The target was Gar1 from Cuniculiplasma, a protein of the H/ACA RNA-protein complex, and the sequence used may be a single domain of it. Its site was a patch of strands and adjoining loops, and the binder was a 120-residue nanobody. All structures and binding outcomes described here were computed predictions, and none was measured.

Target sequence: MQISLPIYHDLGNEFVVLNVSEDLINRAVFDNKGNKVGRIVRIIGPISEPMGVVVLSKKFDSEDRRVFVKN

Starting nanobody: QVQLQESGGGSVQAGGSLRLSCVASGSTSNIVAMDWYRQAPGKQRELVAGILRGGGALYGDFVKGRFTISRDNAKNTVYLQMDSLKPEDTAVYYCAAFVLPAGSPPPNYWGHGTQVTVSS

Predicted structure:
């Protein structure tokens, strides 16, 4: 089962993603082809609307608009 | 299906303040975030601030506490309060909306922009 995380902002070496919870911190994220592209390093924003910060391990085309967390 | 209209731009001396407004209309129920971007001549468009429907905010690094984004959900309006303005803040400021599900390059909808000019 995969969790889809919409990309809200591309900040160069980091993405801000939505649809996260605190239990996703430190999880690897993947592109739609299953390649690892980064990791969720912190959760920001209010508790009711958390956002995740993803640090990229390789260049990623933000026009895919999503990254994924594998089960 | 979302229309965005900016207002509040203009000319101001360095150190001054401006407040931008952006009204969203049309199919606004799917808007999850509204943003301000800016673009100076010869530069790439850059994020100034974004605000989620529930009020969570994100700012570009250059803002450094000088700008505040806020929203009035009843009016489908977001505001950008810009204080301590500098000449390098001179740009066209664009309102943008992020709608889910995303399928195209973000943001999904753009306003026409409002000019901000800061003279030294």
């Amino acid at each position: 089962m995969q969790i889809s995380l919409p990309i809200y902002h591309d900040l160069g070496n980091e993405f801000v993603v939505l649809n996260v919870s605190e239990d996703l911190i430190n999880r690897a994220v993947f592109d739609n082809k299953g390649n690892k592209v980064g990791r969720i390093v912190r959760i920001i924003g209010p508790i009711s609307e958390p956002m995740g910060v993803v640090v990229l391990s390789k260049k990623f085309d933000s026009e895919d608009r999503r990254v994924f967390v594998k089960n | 299906q979302v229309q965005l209209q900016e207002s509040g731009g203009g000319s101001v001396q360095a150190g001054g303040s401006l407040r931008l407004s952006c009204v969203a209309s049309g199919s606004t129920s799917n808007i999850v975030a509204m943003d301000w971007y800016r673009q100076a001549p010869g530069k790439q468009r850059e994020l100034v601030a974004g605000i989620l429907r529930g009020g969570g905010a994100l700012y570009g690094d250059f803002v450094k506490g000088r700008f505040t984004i806020s929203r009035d959900n009843a009016k489908n309006t977001v505001y950008l309060q810009m204080d301590s303005l500098k000449p390098e803040d001179t740009a066209v400021y664009y309102c943008a909306a992020f709608v889910l599900p995303a399928g195209s390059p973000p943001p999904n909808y753009w306003g026409h922009g409002t000019q901000v000019t800061v003279s030294s």

Residues were numbered sequentially along each chain, not by an antibody scheme, and all mutations were in the binder. Each variant was compared with the reference, meaning the best design up to that point.

In the starting model, target Tyr8 was surrounded by binder Ala33, Asp35, Leu52 and Phe98, and was hydrogen-bonded to Asp35 and the Ile51 backbone. Target His9 met binder Tyr37, Leu47 and Leu58. The CDR2 backbone from Gly54 to Gly56 hydrogen-bonded to target Glu49, while CDR3 lay against target Pro6, Ile7 and Arg65.

The G56E+P101V change was predicted to hurt binding. In CDR2, Gly56 had made a backbone hydrogen bond to target Glu49, while Pro101 in CDR3 had only grazed target Arg66. The variant could not be placed reliably on the target. A glutamate beside Glu49 may have caused charge repulsion, but the two mutations were not separated.

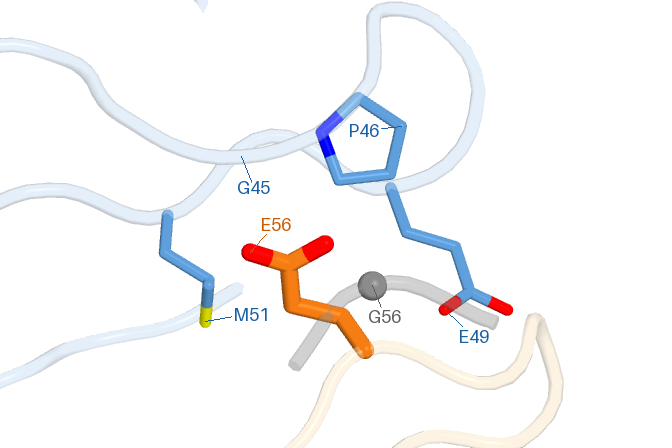
G56E near target Pro46, Glu49 and Met51, with the old side chain in gray, the new one in orange and target residues in blue. The close-ups each come from a single predicted structure, whose polar contacts are dashed; the text goes by what most predictions agree on, which may be fewer bonds.

L52Y, placed in the reference, was modelled as unfavorable to binding. Leu52 of CDR2 had nestled among target Tyr8, Glu49 and Met51, and with tyrosine there no dependable complex emerged. The larger, rigid ring probably fitted poorly into a space that suited leucine.

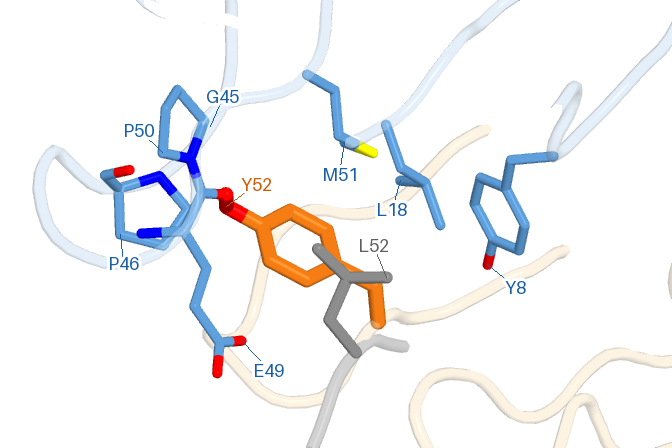
L52Y among target Tyr8, Leu18, Glu49 and Met51.

Predicted binding strength for D35L+R53N+G55L+L100R was lower than for the reference. Binder Asp35 had hydrogen-bonded to target Tyr8, and binder Leu100 had rested on target Pro6. In CDR2, Arg53 had brushed target Glu49 and Gly55 had bonded to it through the backbone. The new binding mode was uncertain. Leucine at 35 could not supply a side-chain hydrogen bond, although any of the mutations might have contributed.

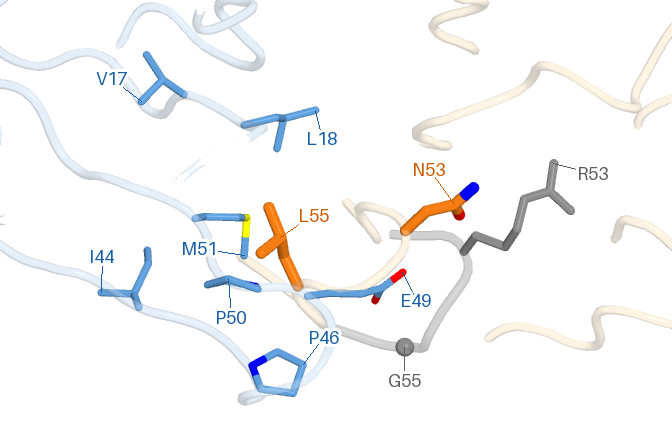
G55L and R53N laid onto the reference pose, near target Leu18, Pro46, Glu49 and Met51.

The A33G+R53P+G56A+P106V variant was predicted to bind far more strongly than the reference, and replaced it. Binder Ala56 kept the backbone bond to target Glu49 and added packing against target Pro46 and Glu49. Binder Pro53, like the arginine before it, only skimmed Glu49. Elsewhere contact thinned: binder Gly33 and Val106 scarcely reached target Tyr8 and Arg65, respectively, and binder Tyr37 lost its bond to target His9. The added methyl group and a stiffer CDR2 could explain the gain, but no mutation was isolated here.

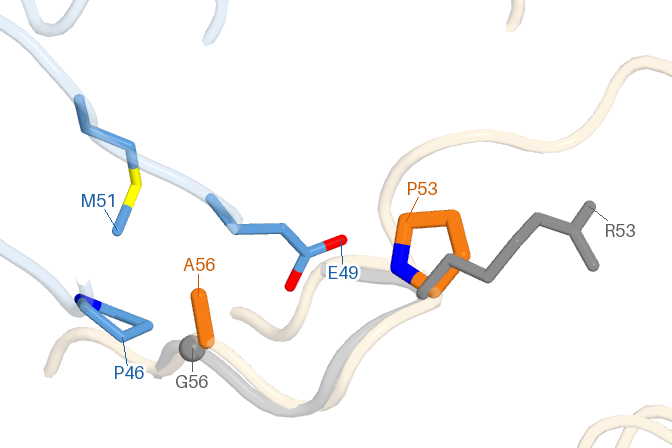
G56A and R53P beside target Pro46, Glu49 and Met51.

By prediction, A102P+P107K made binding stronger, and both mutations were carried forward. Neither new CDR3 residue touched the target steadily, and binder positions 102 and 98 both lost their packing on target Arg65. However, binder Tyr37 regained its hydrogen bond to target His9, against which both Tyr37 and binder Asp35 now packed. The benefit may have been indirect, through the shape of the loop or the seating of the nanobody.

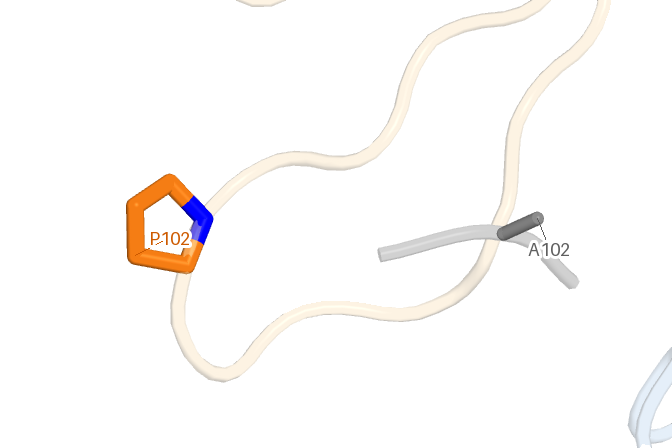
A102P with the old binder laid onto the new pose, and no target residue near enough to draw.

The F98L change was computed to hurt binding badly. Phe98 in CDR3 had lain against target Ile7, Tyr8 and Leu18, and the leucine variant had no trustworthy placement. Since leucine is also hydrophobic, the result suggested that this patch needed the breadth or flatness of a ring.

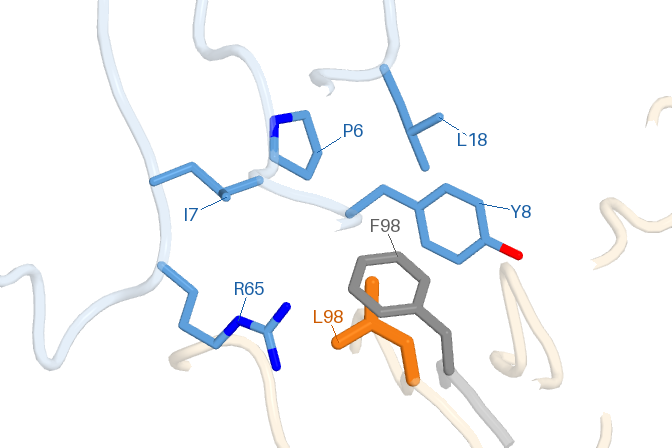
F98L with target Pro6, Ile7, Tyr8, Leu18 and Arg65.

In the reference background, L52K+G55H was predicted to be highly unfavorable to binding. Binder Leu52 had contacted target Tyr8, Leu18, Glu49 and Met51, and the Gly55 backbone in CDR2 had bonded to Glu49. No convincing complex remained. Even with an acid nearby, lysine may have been ill suited to this largely nonpolar setting, and histidine may have strained the turn.

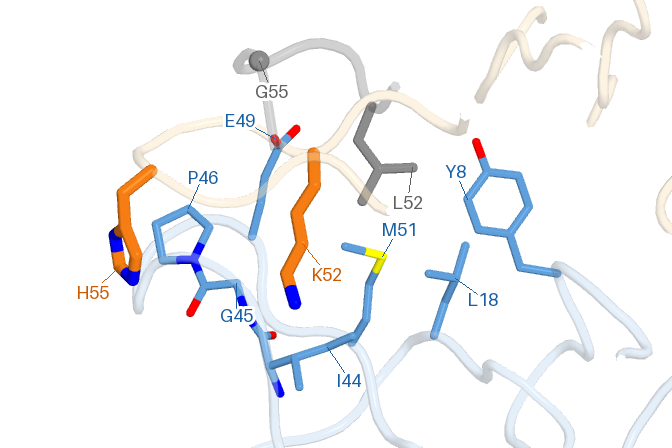
L52K+G55H laid onto the reference pose, near target Tyr8, Leu18, Glu49 and Met51.

Computed binding strength for D35I+L52V was far below that of the reference. Asp35 in CDR1 had hydrogen-bonded to target Tyr8 and touched target His9, while binder Leu52 had also pressed against Tyr8. The variant could not be positioned with confidence. Losing a polar partner and shortening a nonpolar one plausibly left that tyrosine poorly held.

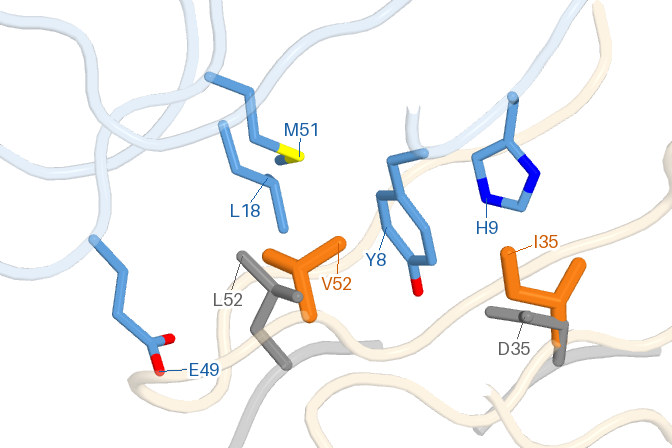
D35I+L52V laid onto the reference pose, near target Tyr8, His9, Leu18 and Met51.

The F98M variant was expected to bind far less strongly than the reference. Binder Met98 still packed against target Tyr8 but lost the contacts that phenylalanine had made with target Ile7 and Leu18. As with leucine, a nonaromatic side chain apparently could not stand in for the ring.

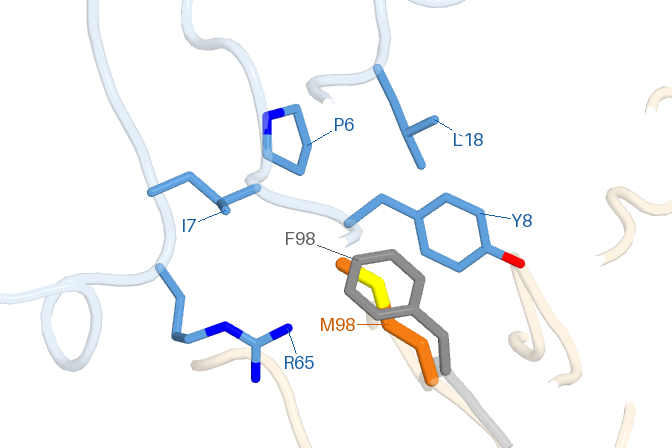
F98M beside target Ile7, Tyr8 and Leu18.

In the model, D35N+L100F made binding much weaker. Binder Asn35 retained the contacts of aspartate and added a hydrogen bond to target His9. In CDR3, Phe100 kept hold of target Pro6 and reached target Arg66, which also gained a bond to the backbone of binder Ser104. Only the packing of binder Tyr37 on His9 was lost, so the contacts did not explain so large a drop.

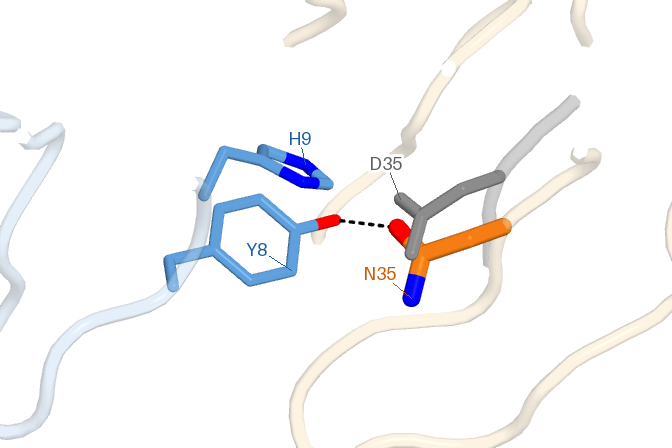
D35N beside target Tyr8 and His9.

The L52V change alone was predicted to hurt binding severely. The shorter valine still touched target Tyr8 and Met51 but no longer reached Leu18 or Glu49. Binder Tyr37 also let go of target His9, and binder Gly55 lost its bond to Glu49. New contacts from binder Val32, Asp35 and Pro53, to target Leu18, His9 and Glu49 respectively, did not compensate. Leucine's reach therefore seemed to help seat the wider interface.

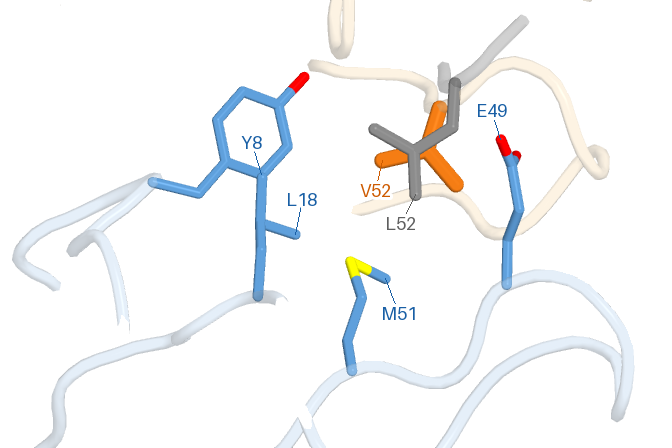
L52V among target Tyr8, Leu18, Glu49 and Met51.

Introduced into the reference, P53S+F98L+V99S+V106P was modelled as very unfavorable to binding. Binder Pro53 had only grazed target Glu49, and binder Val99 had made no lasting contact. Also in CDR3, Phe98 had covered its hydrophobic patch and Val106 had by then settled against target Arg65. No reliable complex was obtained. F98L had been damaging alone and could have been enough here, leaving the other mutations unjudged.

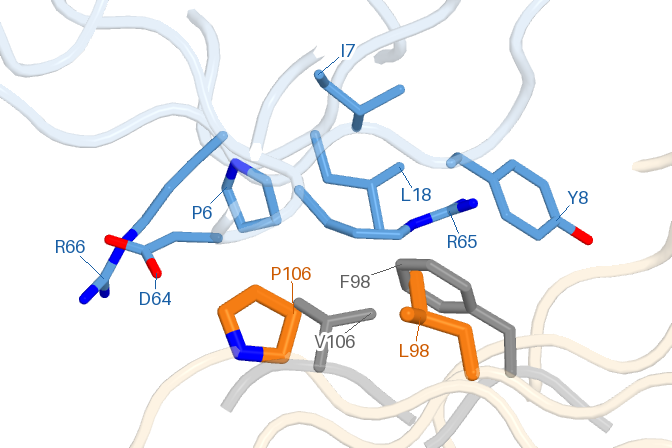
F98L and V106P near target Pro6, Ile7, Tyr8, Leu18 and Arg65.

Modelled binding strength for P53N+A56F+F98K+V106I was much lower than for the reference. Lysine replaced the ring that had covered target Ile7, Tyr8 and Leu18, and a bulky phenylalanine replaced the alanine next to target Pro46 and Glu49. Either was a plausible cause, but with no credible placement and positions 53 and 106 also changed, the loss could not be assigned.

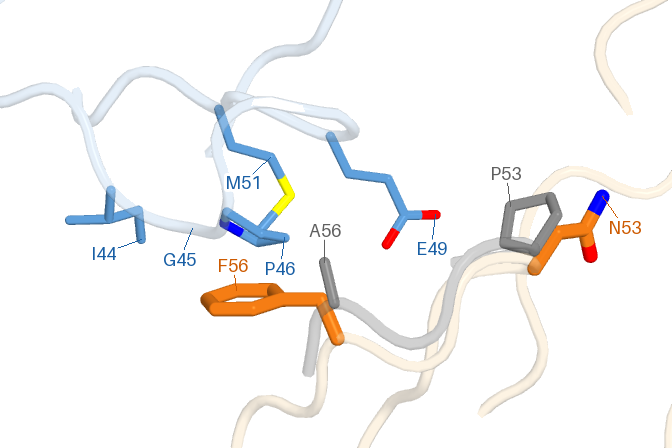
A56F and P53N near target Pro46, Glu49 and Met51.

The G50D+L52I variant was predicted to bind much less strongly than the reference. Gly50 in CDR2 had sat just within reach of target Tyr8 and His9, so aspartate may have crowded them. Isoleucine branches closer to the backbone than leucine and may have fitted poorly among target Tyr8, Leu18 and Met51. The complex was too uncertain to check either idea.

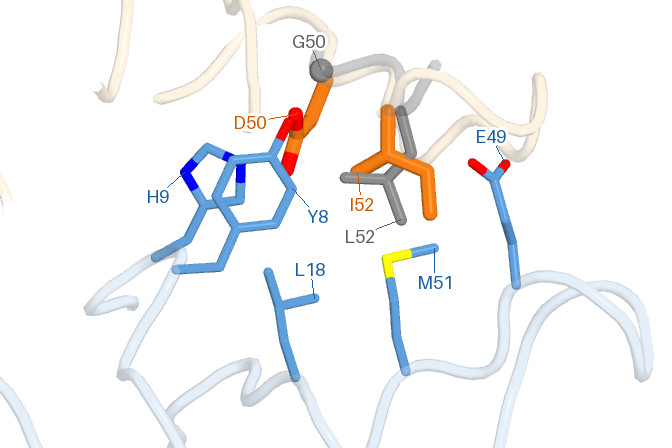
G50D+L52I laid onto the reference pose, near target Tyr8, His9, Leu18 and Met51.

According to the prediction, V106P made binding stronger, and this variant became the reference. Where valine had packed only against target Arg65, the restored proline met target Pro6, Arg65 and Arg66, and binder Phe98 regained contact with Arg65. The proline ring probably both fitted this surface and steadied CDR3. In hindsight, P106V may have been carried along by helpful companions, and the earlier V106P masked by F98L.

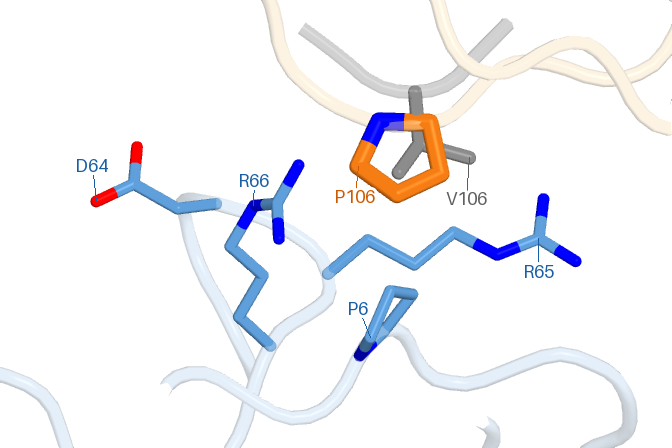
V106P beside target Pro6, Asp64, Arg65 and Arg66.

The L52Y+F98D change was computed to hurt binding greatly. Binder Leu52 and Phe98 had both packed against target Tyr8 and Leu18, and without them no secure binding mode appeared. L52Y had already been unfavorable alone in the starting design, and a charge at 98 probably disturbed the same cluster further.

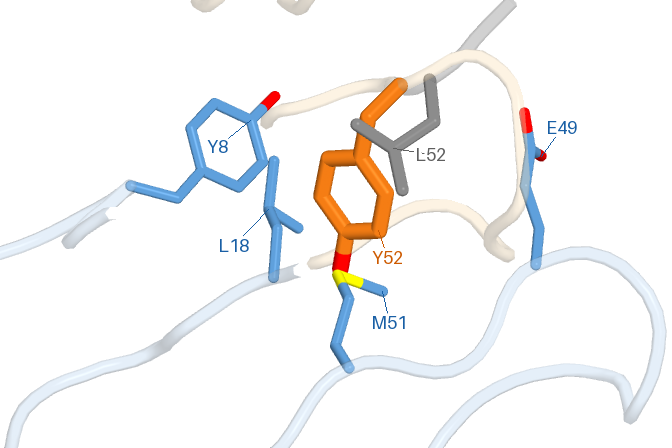
L52Y laid onto the reference pose, near target Tyr8, Leu18, Glu49 and Met51.

F98D, placed alone in the reference, was predicted to be strongly unfavorable to binding. The phenylalanine had spanned target Ile7, Tyr8, Leu18 and Arg65, whereas the aspartate variant could not be placed dependably. Any attraction to Arg65 apparently failed to make up for the missing ring.

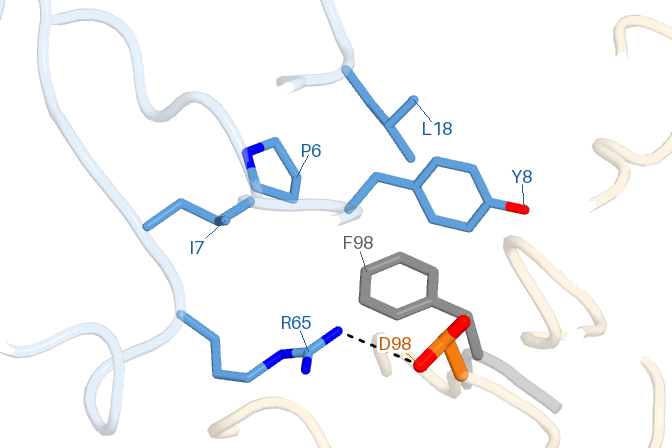
F98D with target Ile7, Tyr8, Leu18 and Arg65.

The best design overall was the one reached by the single V106P mutation. It differed from the start by A33G+R53P+G56A+A102P+P107K and was predicted to bind far more strongly, through a confidently modelled interface.

Final nanobody: QVQLQESGGGSVQAGGSLRLSCVASGSTSNIVGMDWYRQAPGKQRELVAGILPGGAALYGDFVKGRFTISRDNAKNTVYLQMDSLKPEDTAVYYCAAFVLPPGSPPKNYWGHGTQVTVSS

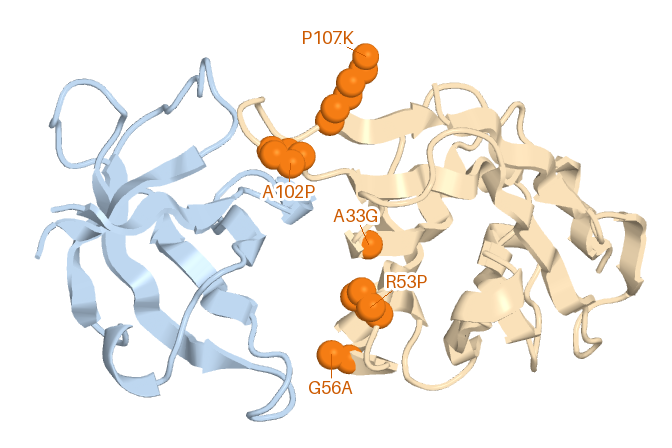
The whole final complex, with the target in pale blue, the binder in pale orange and side chains that differ from the start as orange spheres.

Above all, the predictions favored a binder that held target Tyr8 and Leu18 with leucine at 52 and phenylalanine at 98. Every variant that altered either position fared worse, including the single hydrophobic swaps L52V, F98L and F98M, so shape appeared to matter as well as hydrophobicity. Beside this core, the favored design used binder Asp35 and Tyr37 as hydrogen-bonding partners for target Tyr8 and His9. All replacements of Asp35 occurred in poorer variants, though always alongside other mutations.

Around target Glu49, the predictions favored a CDR2 turn of small residues bonding through the backbone, with Gly54, Gly55 and an Ala56 that also touched target Pro46. In CDR3 they preferred proline to valine at 106, against target Pro6, Arg65 and Arg66. That edge was completed by binder Leu100, Pro105 and Asn108, which met target Pro6, Asp64 and Arg65, respectively. Binder Gly33, Pro53, Ala56, Pro102 and Lys107 were supported only as members of groups. The predictions argued most clearly against changing the size, shape or charge of binder positions 52 and 98, and more tentatively against bulky or charged side chains at 50, 55 and 56.